Changing a nanobody's interface with the allergen Sui m 13

The surface of the allergen Sui m 13 covered by this nanobody included a helical stretch rich in nonpolar side chains, along with nearby loops and strands carrying a mix of nonpolar, polar and charged groups.

Target sequence: MAQFEGKYKHDRDENFEAFLEKIGTNFVMRKMASKAKPSIEVKIEGDTWTVQVVAAVKTVTMKFKLGEETEIDTQDGKIKVIFGLEGNKLTQRPADTQNSKAVLVEREFTGEGINQKMTHLSSGAVGMRCFVRA

Starting nanobody sequence: QVQLQESGGGVVGPGGSLRLACAFSGRTSGIDIMAWFRQTPGEERDFVAAITRNGKLTSYGDFVEGRFTITRDNAKNTVNLQMNFLKPEDTADYYCAAGEMWGWSAKLNYWGQGTQVTVSS

This is the structural model for those sequences.
Amino acid sequence: MAQFEGKYKHDRDENFEAFLEKIGTNFVMRKMASKAKPSIEVKIEGDTWTVQVVAAVKTVTMKFKLGEETEIDTQDGKIKVIFGLEGNKLTQRPADTQNSKAVLVEREFTGEGINQKMTHLSSGAVGMRCFVRA
Amino acid sequence: QVQLQESGGGVVGPGGSLRLACAFSGRTSGIDIMAWFRQTPGEERDFVAAITRNGKLTSYGDFVEGRFTITRDNAKNTVNLQMNFLKPEDTADYYCAAGEMWGWSAKLNYWGQGTQVTVSS
Repeated sequence: MAQFEGKYKHDRDENFEAFLEKIGTNFVMRKMASKAKPSIEVKIEGDTWTVQVVAAVKTVTMKFKLGEETEIDTQDGKIKVIFGLEGNKLTQRPADTQNSKAVLVEREFTGEGINQKMTHLSSGAVGMRCFVRA
Repeated sequence: QVQLQESGGGVVGPGGSLRLACAFSGRTSGIDIMAWFRQTPGEERDFVAAITRNGKLTSYGDFVEGRFTITRDNAKNTVNLQMNFLKPEDTADYYCAAGEMWGWSAKLNYWGQGTQVTVSS
């Protein structure tokens, strides 16, 4: 899918540091994260997606099929999420919505880039990270 | 398992400069982030500066206002804090800290014993 595949570089944030504060990210890490400019690479082979987030410290690779429960790595170990596709929006839903740290991630592919919206489900706090095609 | 030793503190007049160093030893393979904090008596520790293992990301407390620079010296296994244009309010004990990053979370598990900086007015 040419609409989704490609390489994207960080462009801007909206409310990202405040969002991190609401989910309990400590001050030092909030300052470090707000200065990071990661990239995202998306590849689709058949029904399998590979989304690679390349950050200055670590690279996170998510490999998944839509609708299928998938384990991804987080700060406290592996968590289960379900990826879905709603038009041009790739959703990443936590399987355990009762977890106080549960975050919904919505990646809207605009043709020009990705608008990544992150919602902390328990508090309703929202942050944005936006990327442009590289 | 990780030992941190600060040095370079001292007494300086307003507007002066000091260079703090933090030497790391022991099992450093799991250390992703190194930081400087400061503390005055009766107050909580204030964040001064942080740097990632690879040196690509740095961050500073708001009060720094471009006056301090954190750097790594891989050859000497140290992290340095260059402090310029010092003010009396910079008087504090300065602590080096280190820890692991996991995602956007870090635990600063290792702390030095501190080095005193005094800026006399």

All structures and binding outcomes here were computed, and none was measured in a laboratory. Each mutant was made from the incumbent, the best design so far, and compared with it. Residues belong to the nanobody unless marked as the target's.

The first mutant combined L57Y in CDR2 with W102T in CDR3. L57 had rested against target M32, K35, A36 and A56, and W102 against target T74 and Q75. Its predicted affinity, set against the starting design, came out behind. It could not be placed reliably on the target, so contacts offered no explanation.

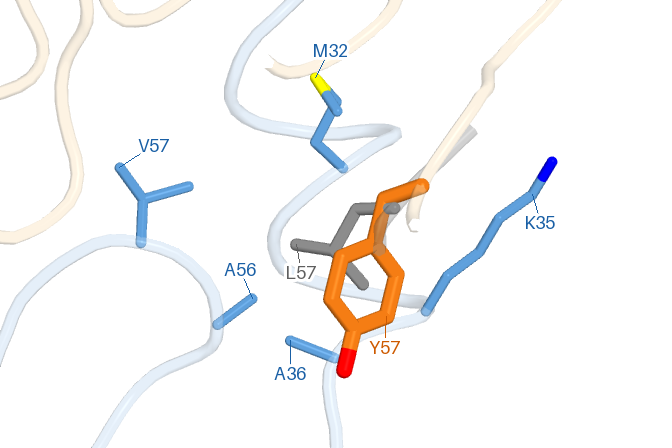
L57Y beside target M32, K35, A36, A56 and V57, with the old side chain gray, the new one orange and target residues blue. Dashes in these pictures mark polar contacts in a single prediction; the text counts only contacts that most of the models share.

Next came S105A and L108E in CDR3. S105 had touched target Q75, while L108 had no regular partner. Predicted binding went down. The binding position was uncertain, and neither change could be singled out.

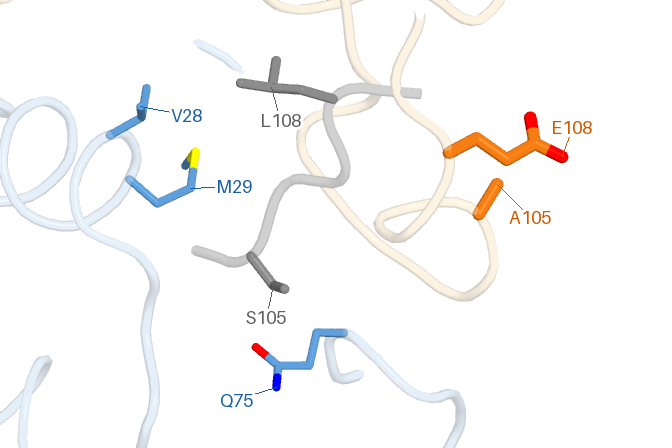
S105A and L108E, laid onto the earlier design's pose, with target V28, M29 and Q75.

M101A, S105T and A106L also altered CDR3. M101 had touched target M29 and V57, S105 target Q75, and A106 target M29, with a backbone hydrogen bond to target N26. This mutant seemed, in prediction, to bind more strongly, and it became the incumbent. A101 retained target M29 and a backbone bond to target K58, T105 stayed on target Q75, and L106 covered target V28 and M29 without the bond to N26. Elsewhere, W104 gained target I23 and T52 eased off target V57. Leucine may have suited the nonpolar helix, though the changes were not tested separately.

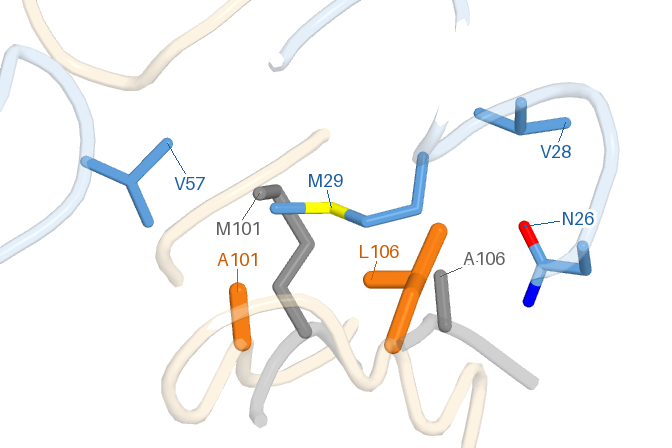
M101A and A106L with target N26, V28, M29 and V57.

N54F, S59R and E100Y followed. S59 had lain against target K31 and M32, while N54 grazed target A56 and E100 grazed target K58. Together the changes greatly weakened the modelled interaction. No dependable arrangement emerged, but arginine beside a target lysine may have brought charge repulsion.

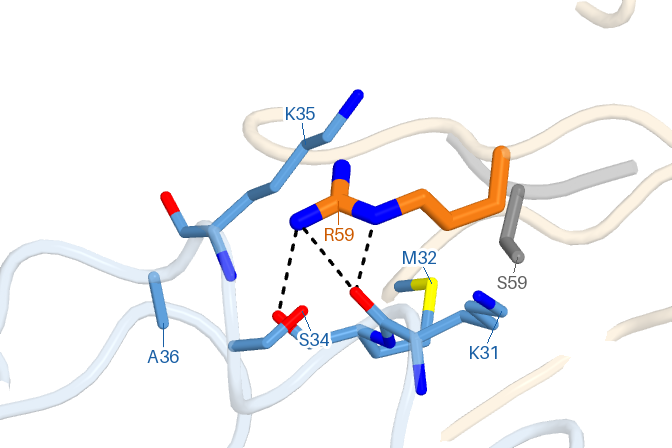
S59R with target K31, M32, S34, K35 and A36.

I33V in CDR1 and A50R in CDR2 replaced residues that had both touched target M32. The computed affinity fell far behind the incumbent's. The complex was poorly defined, perhaps because a long, charged arginine fitted badly against a nonpolar surface.

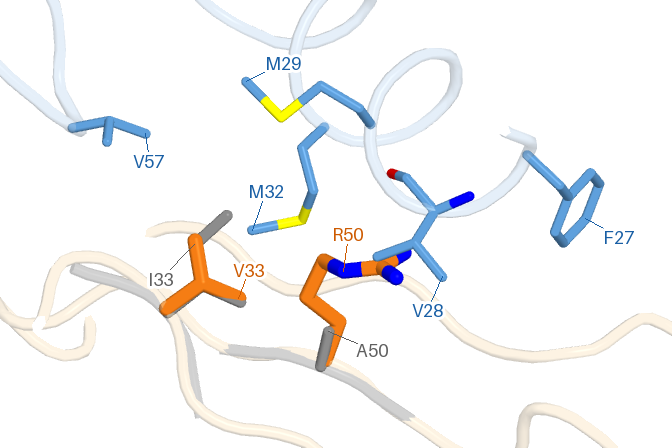
A50R and I33V, laid onto the earlier design's pose, with target F27, V28, M29, M32 and V57.

Another mutant carried L57F, T58W and W102E. L57 had sat against target M32, K35, A36 and A56, T58 had made a backbone hydrogen bond to target K35, and W102 had touched target D73. Predicted binding went down sharply, with no trustworthy placement. Crowding in CDR2 and repulsion between glutamate and target D73 were both plausible causes.

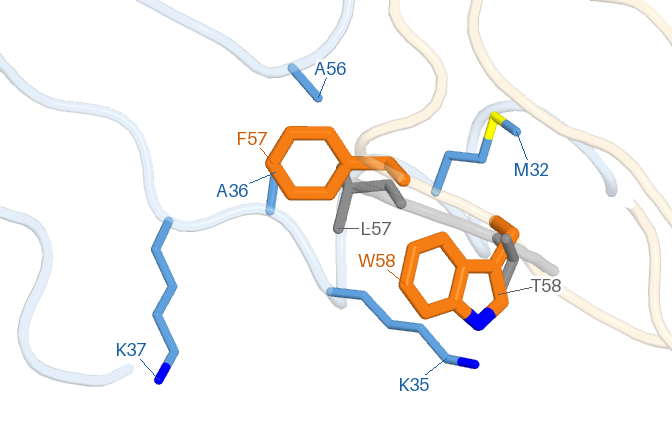
L57F and T58W with target M32, K35, A36, K37 and A56.

I33L and I51Y changed residues near target M32, which I33 had pressed against and I51 only brushed. The mutant was predicted to bind far less strongly than the incumbent. Its geometry was too uncertain to show why.

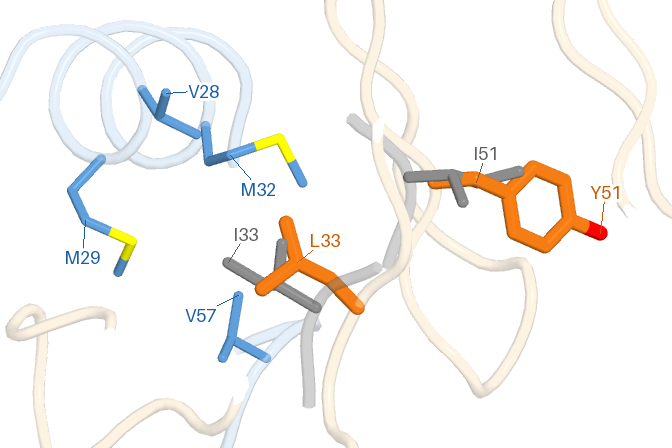
I33L and I51Y with target V28, M29, M32 and V57.

T52S was paired with W102Y. T52 had skimmed target M32 and V57, and W102 had leaned on target D73. The pair strengthened the modelled interaction and was carried forward. S52 made only light contact, while Y102 spread across target D73, T74 and Q75. T105 gained a hydrogen bond to target Q75, although W104 lost target I23. A smaller ring with a hydroxyl may have matched this polar patch better, but T52S could also have contributed.

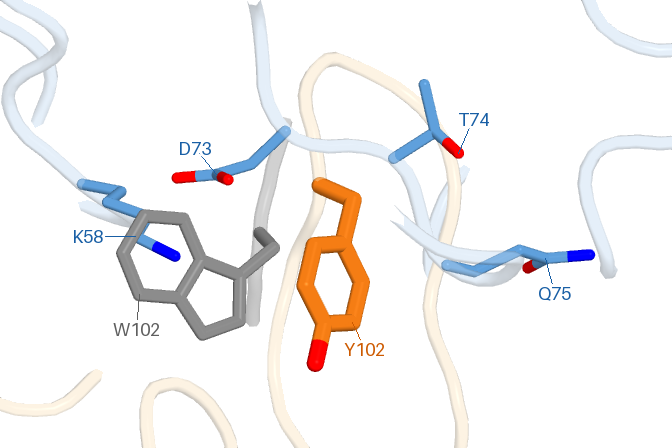
W102Y with target K58, D73, T74 and Q75.

A101N and G103Q came next. A101 had made its backbone bond to target K58, and G103 had grazed target M29. The expected affinity came out far behind the incumbent's. Yet N101 kept the bond and lay against target M29, V57 and K58, and Q103 brushed target I72, Q92 and R107. W104 exchanged target F16 for target V103 and V105. Burying polar amides without good partners may have cost more than the added contact returned.

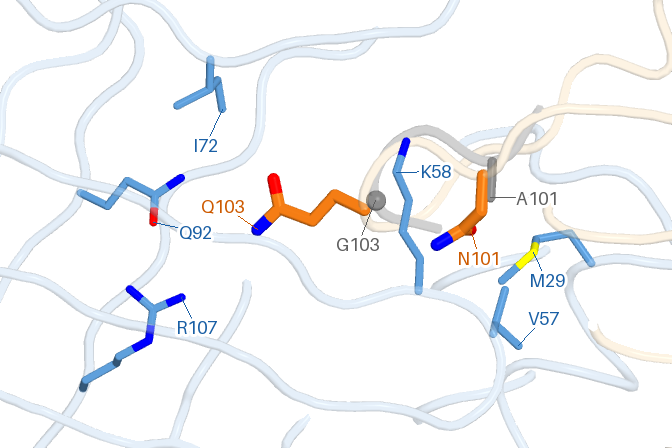
A101N and G103Q with target M29, V57, K58, I72, Q92 and R107.

A50L and I51T altered neighbors in CDR2. Both old residues had lightly touched target M32, and A50 also target V28. Computed binding dropped steeply, and no reliable complex emerged. Taken with A50R, this suggested little room at position 50, though neither change there was tried alone.

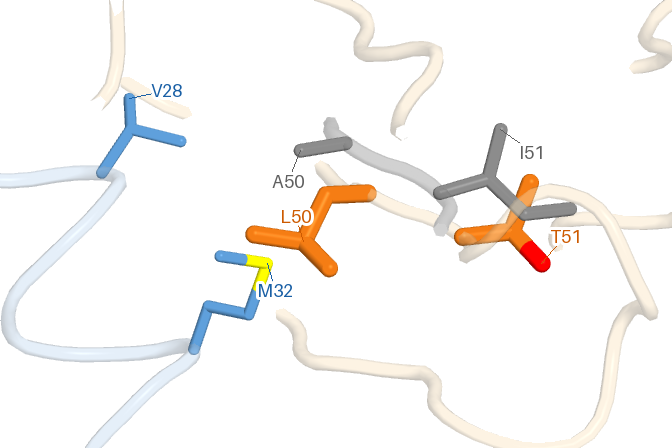
A50L and I51T with target V28 and M32.

T58A was combined with G103P. T58 had made its backbone bond to target K35, and G103 had just reached target M29. The mutant was predicted to bind more strongly and became the incumbent. A58 kept the bond, which needed no threonine side chain, and P103 skimmed target I72 and D73. S59 gained target K31, and W104 gained target I23 and V103. Proline restricts the backbone and may have steadied CDR3, though its share of the gain was unknown.

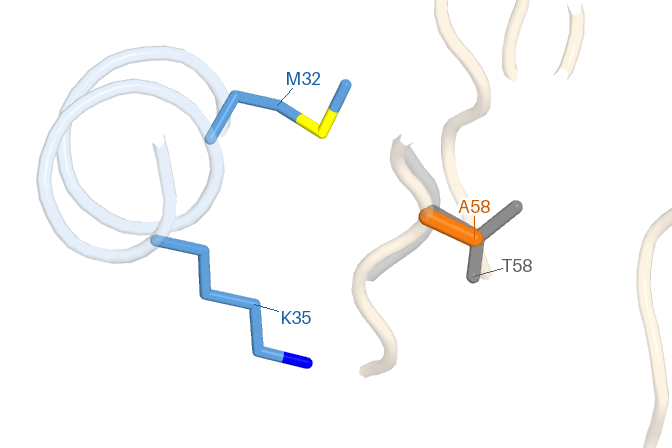
T58A with target M32 and K35.

L57F was then paired with T105N. L57 had still covered target M32, K35, A36 and A56, and T105 had hydrogen bonded to target Q75. These changes weakened the predicted interaction. F57 kept the same partners, while N105 kept its bond, touched target T25 and bonded to the backbone of target G24 and N26. However, backbone bonds from A58 to target K35 and from L106 to target N26 disappeared, and W104 lost target F19. The larger ring may have displaced neighboring A58.

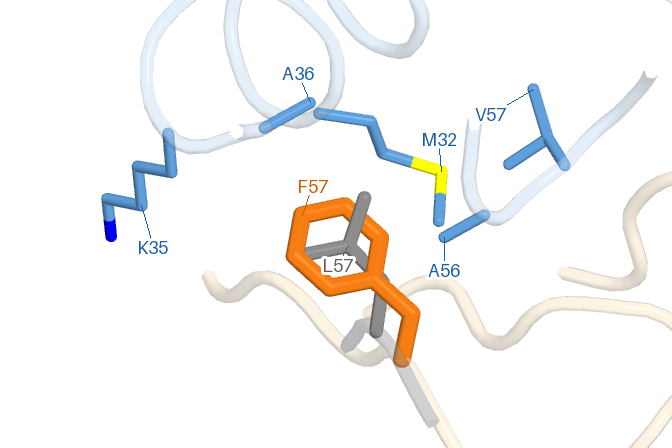
L57F with target M32, K35, A36, A56 and V57.

E100R accompanied T105N in the next mutant. E100 had lacked a steady partner, and T105 had bonded to target Q75. The predicted affinity came out ahead, and both changes were kept. R100 formed a salt bridge with target D73, despite lying near the positive target K58. N105 again bonded to the backbone of target G24 and N26 and touched target T25 and Q75, while L106 lost its bond to target N26. Since T105N appeared in both mutants, their different outcomes pointed to a benefit from E100R, a cost from L57F, or both.

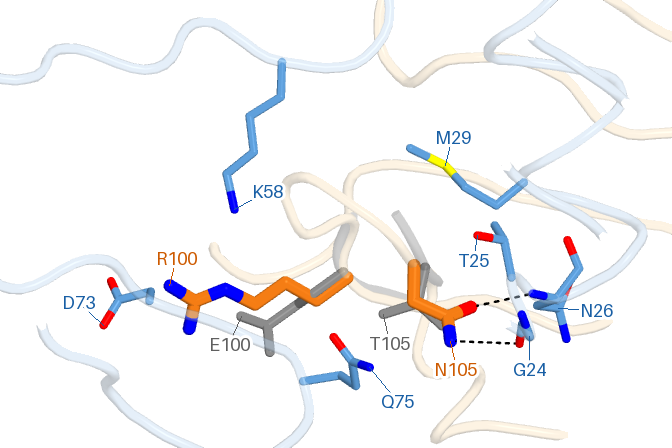
T105N and E100R with target G24, T25, N26, M29, K58, D73 and Q75.

A58V and Y102H followed. A58 had held the backbone bond to target K35, and Y102 had covered target D73, T74 and Q75. Modelled binding went down a long way, leaving the placement unresolved. Histidine may have covered that patch less well, or branched valine may have disturbed CDR2.

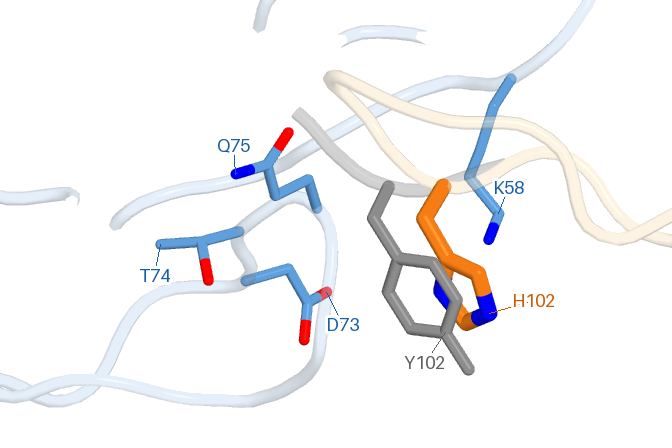
Y102H with target K58, D73, T74 and Q75.

K56E in CDR2 was tried with W104F. K56 had made no lasting contact, whereas W104 had nestled among target F19, L20, I23, V103, V105 and M118. The mutant was expected to bind about as strongly as the incumbent, which stayed. E56 grazed target A56. F104 kept a backbone bond to target T25 and all those partners except target V105, while N105 lost its bond to target G24. A smaller aromatic ring apparently sufficed in this hydrophobic pocket.

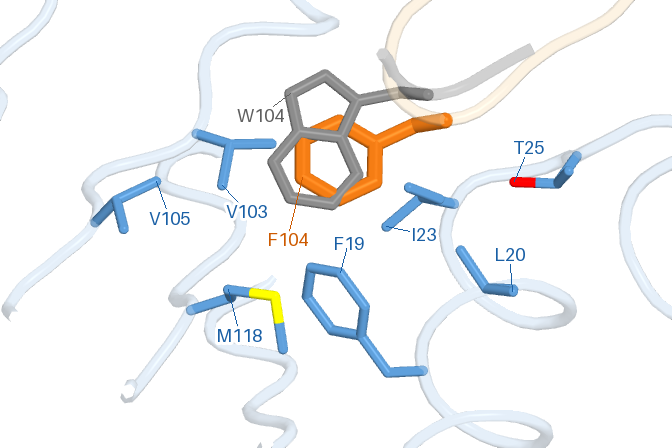
W104F with target F19, L20, I23, T25, V103, V105 and M118.

K56E was also tried with L108F. K56 had no steady partner, and L108 had brushed target V28. The pair left the predicted interaction essentially unchanged and was not kept. E56 found no partner, and F108 settled against target V28. N105 and L106 gained hydrogen bonds to target N26, while K107 lost its bond to the backbone of target Q75, so gains and losses may have cancelled.

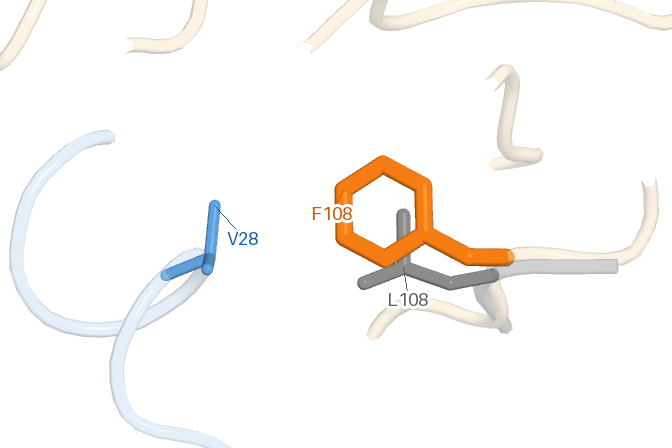
L108F with target V28.

The best design overall carried T52S, T58A, E100R, M101A, W102Y, G103P, S105N and A106L relative to the start. Its predicted binding was far better than the starting nanobody's, and its interface was modelled with moderate confidence.

Final nanobody sequence: QVQLQESGGGVVGPGGSLRLACAFSGRTSGIDIMAWFRQTPGEERDFVAAISRNGKLASYGDFVEGRFTITRDNAKNTVNLQMNFLKPEDTADYYCAAGRAYPWNLKLNYWGQGTQVTVSS

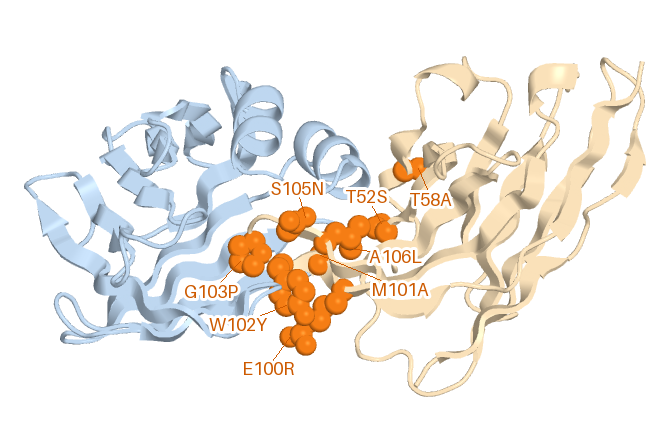
The whole final complex, with the target pale blue, the nanobody pale orange and side chains that differ from the start as orange spheres.

Against this target, the predictions favored nonpolar cover for the helical surface around target V28, M29 and M32, supplied by I33, F37, F47, A50, L57 and L106. The pocket lined by target F19, L20, I23 and M118 accepted tryptophan or phenylalanine at 104, with proline preferred beside it at 103. At the polar edges, the favored combination had D32 paired with target K58, arginine at 100 paired with target D73, tyrosine at 102 across target D73 to Q75, and asparagine at 105 bonding to the target's backbone. Alanine sufficed at 58 and 101, where the backbone made the hydrogen bonds.

The predictions argued against bulky residues at 50 and 58, aromatic rings at 57, arginine at 59, amides at 101 and 103, and threonine, glutamate or histidine at 102. Each of these was tested alongside other changes, so the cautions remain inferences.